# Fitting a minibinder's sheet to a helical face of a bacterial isomerase

A single arginine stands among the alanines and acidic residues of a helical site on bacterial (4S)-4-hydroxy-5-phosphonooxypentane-2,3-dione isomerase. This site was the target of a 92-residue minibinder.

Target sequence: MIVTLAFLDIKPESIDDFIAASRANAEASRQEPGVTRFDLTRQLDVPTNFTLVEEYQDVDAVEAHRTTDHYLTWKAAVEPMQATPRHSHRYEIL

Starting binder sequence: MKVEIKKYSDDVLSLVTDDEEKGVVMSLMVLLEGDRAFIILKVKHKSEPEPRFLTKWVPISELREEIKKVLKELEVEVPDEVIDAFLAEFGL

All structures and outcomes described here were computed, and none was confirmed by experiment. Each design was made by editing the incumbent, the best binder up to that point, and was compared with it.

At the start, the binder laid five strands across the helices. Its V12, M29, L31, F38, I40 and W57 covered a patch formed by target A20, A21 and A24. Binder E33 paired with the arginine, R23, while binder S27 hydrogen-bonded to target D69 and T73.

## The alanine patch and its surroundings

The first design combined S27N/F38Y, and predicted affinity fell. On strand 3, binder S27's hydrogen bonds to target D69 and T73 gave way to glancing contacts from asparagine. On strand 4, tyrosine covered target D17, A20 and A21 as phenylalanine had, while binder L31 shifted from target A20 to R23 and A24. The lost bonds or the added hydroxyl could each have been responsible.

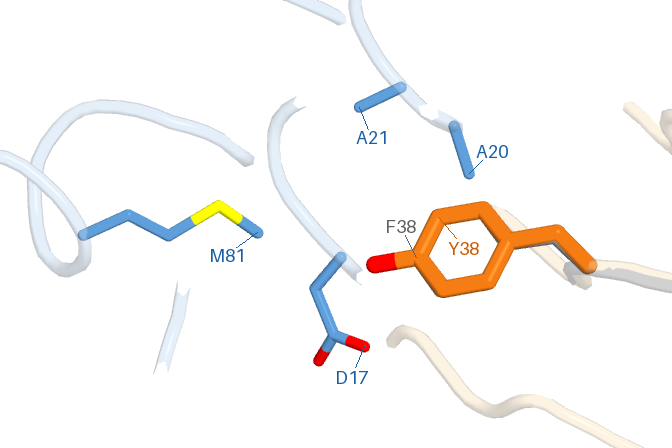
Binder edit F38Y beside target D17, A20, A21 and M81, with the old side chain gray, the new one orange and target residues blue. In every panel, a dashed line is a polar contact in that particular model; the discussion ignores those that don't recur across predictions.

With V12R, on strand 2, predicted affinity fell sharply. The valine had rested against target A24 and E27, whereas the variant could not be placed reliably. Although arginine might have paired with E27, its long, charged side chain probably fitted poorly over the alanine.

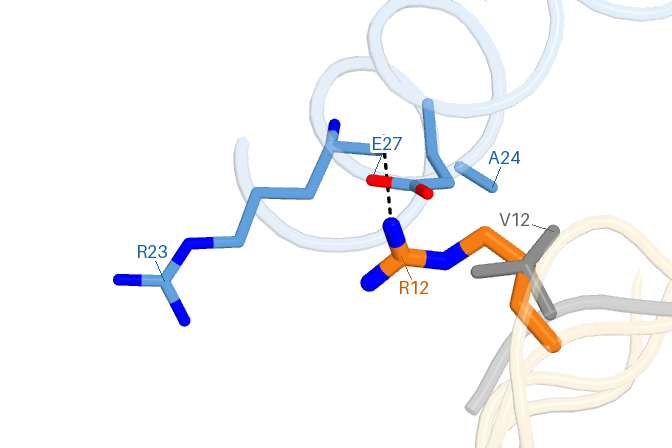
Binder edit V12R near target R23, A24 and E27.

W57K, on strand 5, lowered predicted affinity. Tryptophan had hydrogen-bonded to target D17 and lain against A20, and without it the binding geometry became uncertain. Lysine complements an aspartate's charge, but presumably could not replace a ring that offers both a donor and a flat nonpolar face.

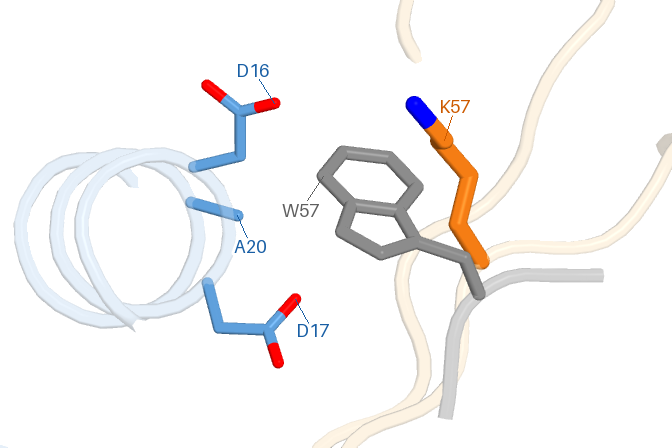
Binder edit W57K with target D16, D17 and A20.

Reversing a charge on strand 4 with K42E brought a fall in predicted affinity. Lysine had only grazed target L72 and T73, and glutamate gained a hydrogen bond to T73. That bond may have been outweighed by the cost of placing another acid near target D69.

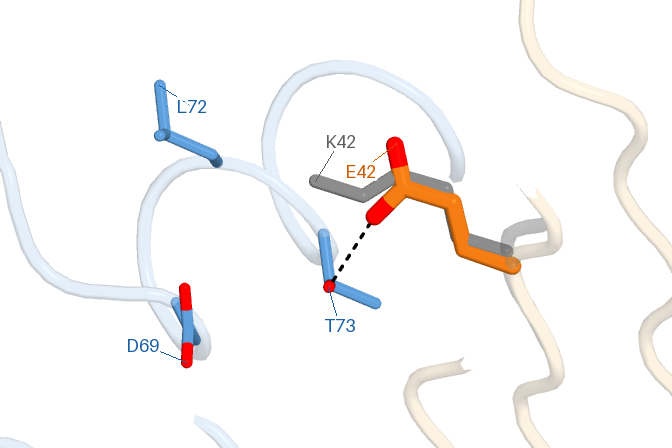
Binder edit K42E beside target D69, L72 and T73.

The F38R design showed a large fall in predicted affinity. The ring had covered target D17, A20 and A21, and no dependable arrangement emerged with arginine. Any attraction to D17 probably failed to repay the burial of a charge against alanine methyl groups.

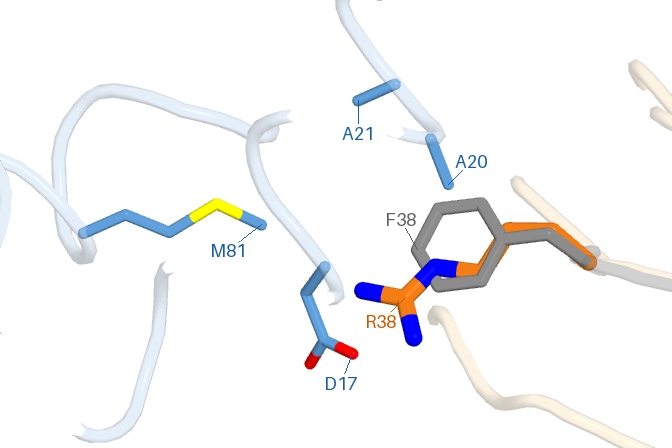
Binder edit F38R, laid onto the earlier design's pose, with target D17, A20, A21 and M81.

D10E left predicted affinity essentially unchanged, and the incumbent stayed. Neither acid made lasting contact with the target from this loop, so the extra methylene apparently had little to act on.

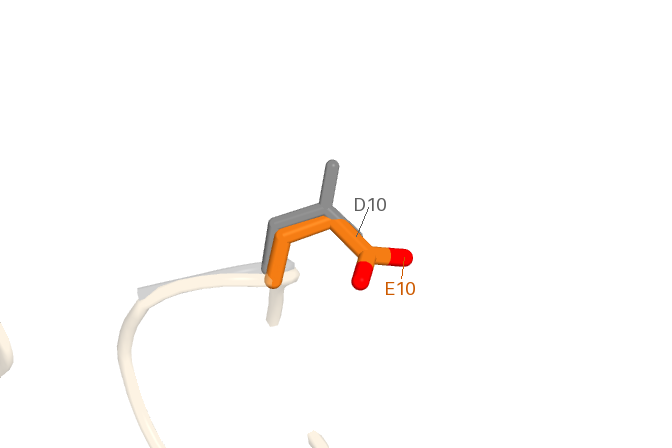
Binder edit D10E, with no target residue near enough to draw.

After F38N, predicted affinity dropped steeply. The ring's contacts with target D17, A20 and A21 gave way to a poorly defined complex. Since a small neutral amide and a long cation both fared badly here, the likely common cause was loss of the broad nonpolar surface.

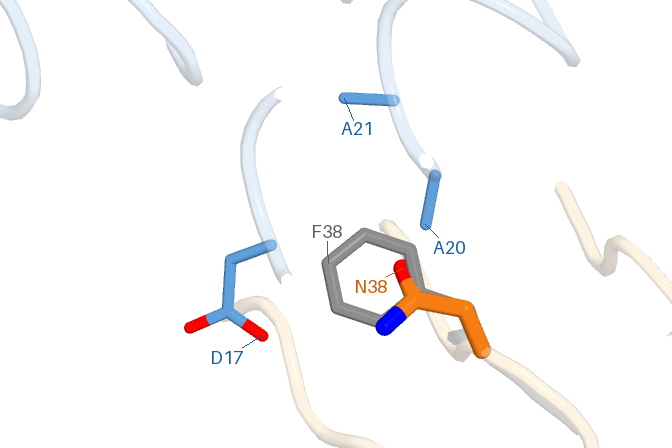
Binder edit F38N with target D17, A20 and A21.

The loop edit K22A reduced predicted affinity. The lysine had no persistent target contact, yet the alanine variant's placement was uncertain. The contacts did not explain this result.

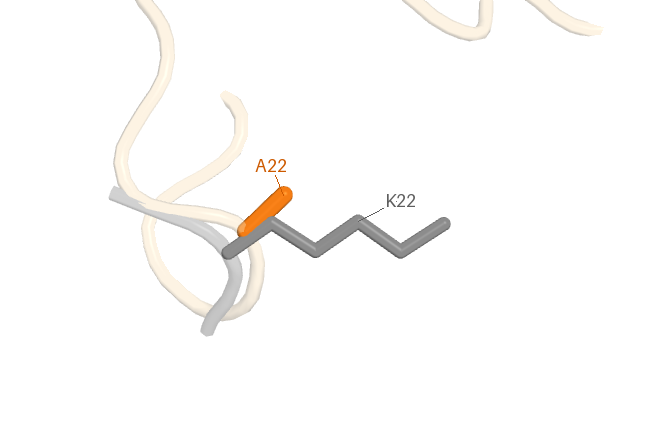
Binder edit K22A, with no target residue close enough to appear.

E33Y/I40Y introduced two tyrosines, and predicted affinity fell a long way. Binder E33 had formed the salt bridge to target R23, and I40, on strand 4, had touched target A21 and T73. The variant had no convincing fit. Loss of the charge pair, crowding at position 40, or both could account for it.

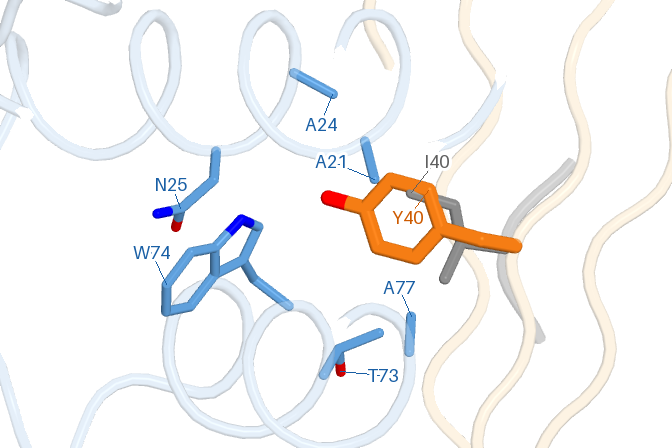
Binder edit I40Y among target A21, A24, N25, T73, W74 and A77.

## Around the target's D69 and T73, and across to A24

S27N/I40T raised predicted affinity greatly and became the incumbent. Binder N27 kept a hydrogen bond to target T73 but lacked serine's bond to D69. T40 still touched target T73 but no longer reached A21. On strand 1, binder Y8 gained contact with target E27 as binder S9 lost its hydrogen bond to that residue.

These contacts alone did not explain so large a rise. S27N had also appeared in a losing design, so the accompanying edit mattered. Threonine, smaller and more polar than isoleucine, may have let the sheet settle better, but neither edit was tested alone.

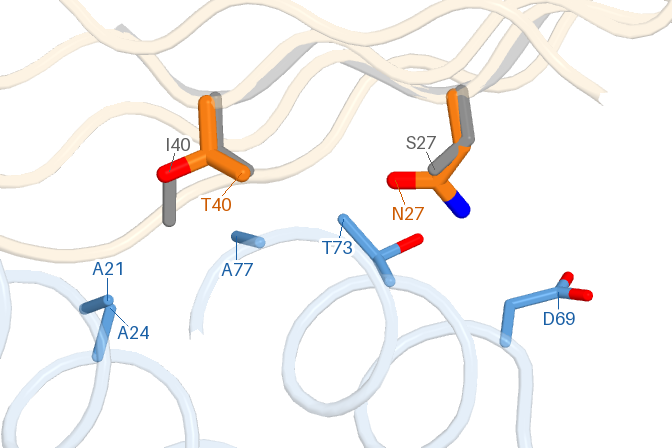
Binder edits S27N/I40T with target A21, A24, D69, T73 and A77.

Adding V12R/L31I sent predicted affinity sharply down. Binder V12 had met target A24 and E27, and L31 had met A20, but the edited binder found no reliable position. V12R had been damaging alone and was the likelier cause, leaving the effect of L31I unknown.

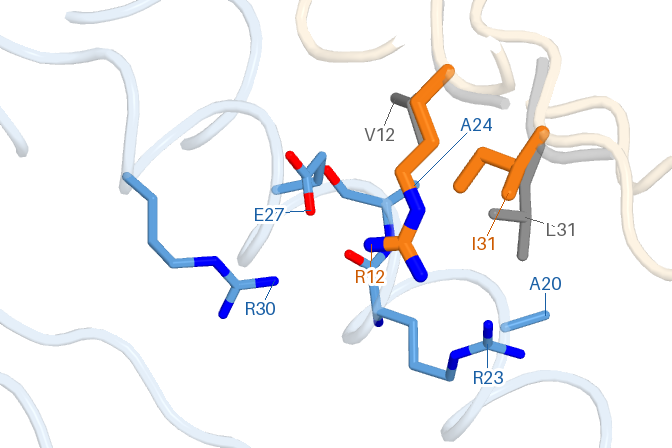
Binder edits V12R/L31I, laid onto the earlier design's pose, near target A20, R23, A24 and E27.

V25H, on strand 3, produced a large rise in predicted affinity and was carried forward. Valine had made no sustained target contact, whereas histidine hydrogen-bonded to target D69. Neighboring binder N27 also came against D69 and bonded to its backbone. The longer, polar side chain thus appeared both to supply a partner for the carboxylate and to support an adjacent contact.

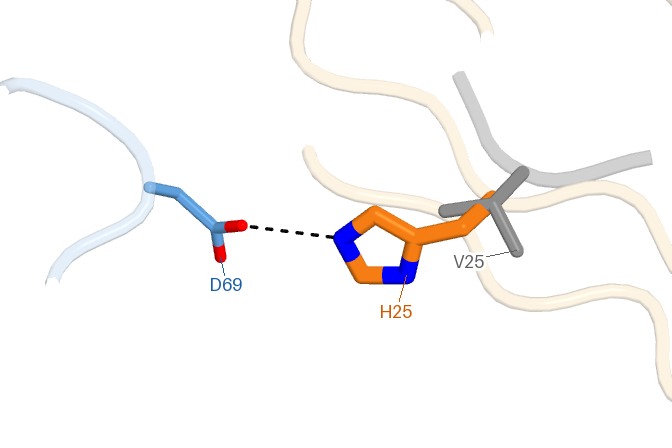
Binder edit V25H beside target D69.

## The center and the rim at the target's R23 and E27

With M29N/E33Y, both on strand 3, predicted affinity fell heavily. Methionine had lain against target A24 and H70, and glutamate had paired with target R23. The new complex was too uncertain to assign contacts. A shorter, polar residue at 29 probably covered the center less well, but E33Y, present in an earlier large loss, could also have been responsible.

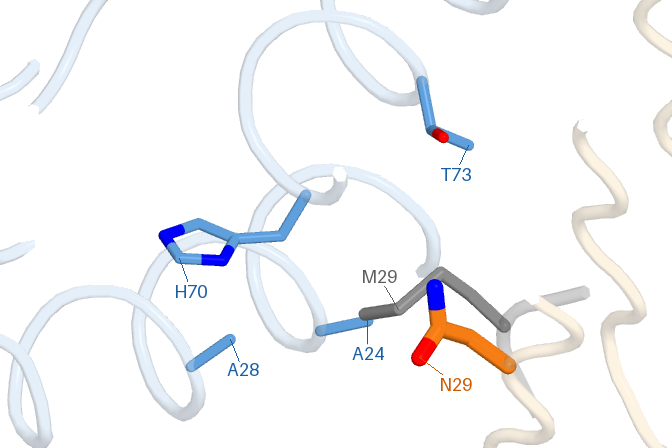
Binder edit M29N with target A24, A28, H70 and T73.

On strand 1, K6A/S9Y held predicted affinity about level and was not retained. Alanine gave up lysine's faint contact with target D69, and tyrosine leaned on target E27 as serine had. Binder D11 gained a salt bridge to target R23 but also approached the like-charged E27, while binder N27 lost its bond to the backbone of target D69. These gains and losses may have cancelled.

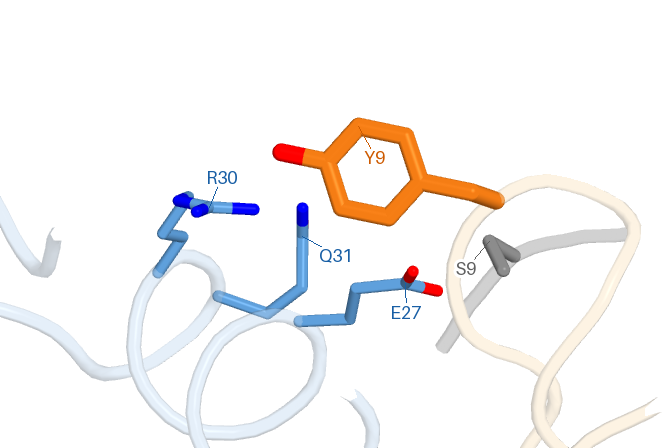
Binder edit S9Y near target E27, R30 and Q31.

Y8L/V12N caused a steep fall in predicted affinity. Binder Y8 had spanned target E27, A28 and Q31, of which leucine reached only A28. N12 kept valine's contacts and added hydrogen bonds to target E27 and the backbone of A24. Among other shifts, binder S9 regained its bond to E27. The new bonds may not have repaid the lost aromatic coverage and the cost of stripping water from asparagine, although the two edits were not separated.

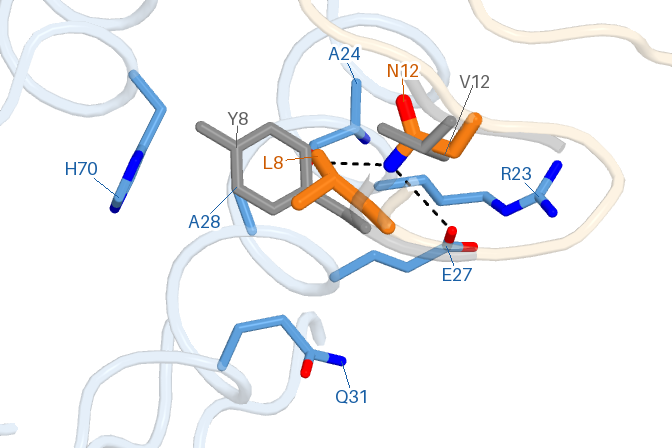
Binder edits Y8L/V12N with target A24, E27, A28 and Q31.

## The edge at the target's L72 to A77

For K42Y/F53V, predicted affinity rose, and the design became the incumbent. Binder K42 by then lay against target L72 and T73, and tyrosine kept both contacts while extending to A76. On strand 5, F53 had touched target A76 and P80, whereas valine touched A76 and A77. A ring at 42 with a smaller neighbor plausibly fitted this largely nonpolar stretch better, though the credit belonged to the pair.

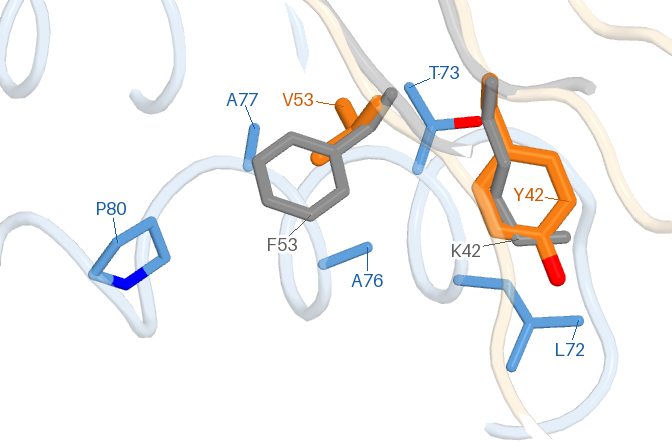
Binder edits K42Y/F53V with target L72, T73, A76, A77 and P80.

Y42Q/V53F edited the same positions, and predicted affinity fell. Glutamine bonded to the backbone of target L72 and touched T73 but did not reach A76. The restored phenylalanine met target P80 in place of A76 and A77. Uncovering those alanines probably cost more than the hydrogen bond returned.

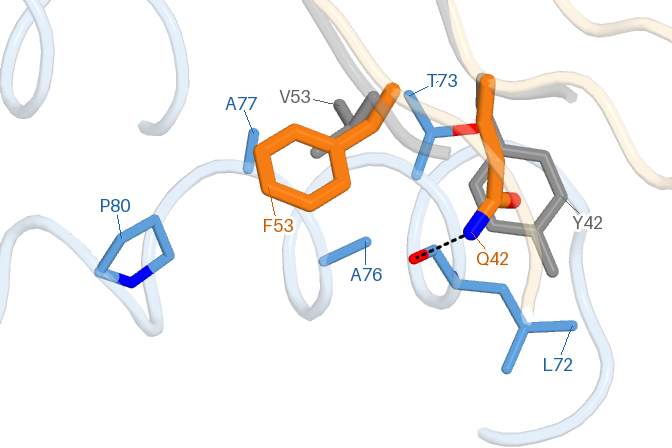
Binder edits Y42Q/V53F with target L72, T73, A76, A77 and P80.

## The whole interface

The best design carried V25H/S27N/I40T/K42Y/F53V, and its predicted affinity was far above that of the start. Its confidently modelled interface also included a salt bridge from binder K6 to target D69.

Final binder sequence: MKVEIKKYSDDVLSLVTDDEEKGVHMNLMVLLEGDRAFITLYVKHKSEPEPRVLTKWVPISELREEIKKVLKELEVEVPDEVIDAFLAEFGL

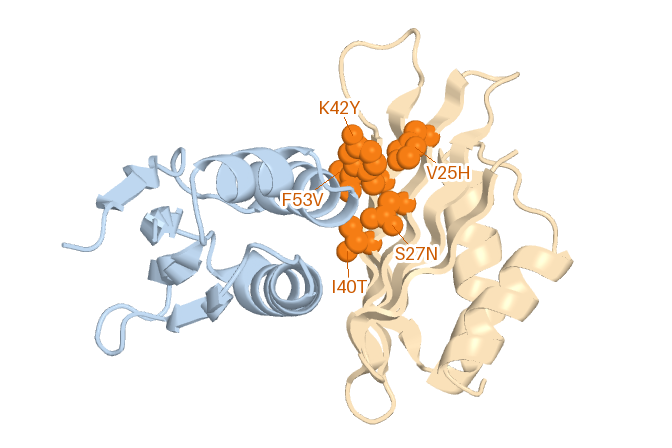
The final complex, with the target pale blue, the binder pale orange and side chains that differ from the start as orange spheres.

The predictions favored nonpolar cover for the target's alanines. Single edits supported a compact hydrophobic residue at binder position 12, an aromatic ring at 38 and tryptophan at 57. Paired edits gave less direct support to binder Y8, M29 and Y42 with V53. Around target D69 and T73, the preference was for polar partners, most clearly binder H25, along with N27 combined with a small threonine at 40. Binder E33 remained the acidic partner of target R23.

The predictions argued against charged or strongly polar side chains over the alanine patch, an acid at binder position 42 and, less certainly, a bulky ring at 40. They also favored keeping binder K22, for reasons the contacts left open. Extra hydrogen bonds were no guarantee of higher predicted affinity, particularly when they came with a loss of nonpolar contact.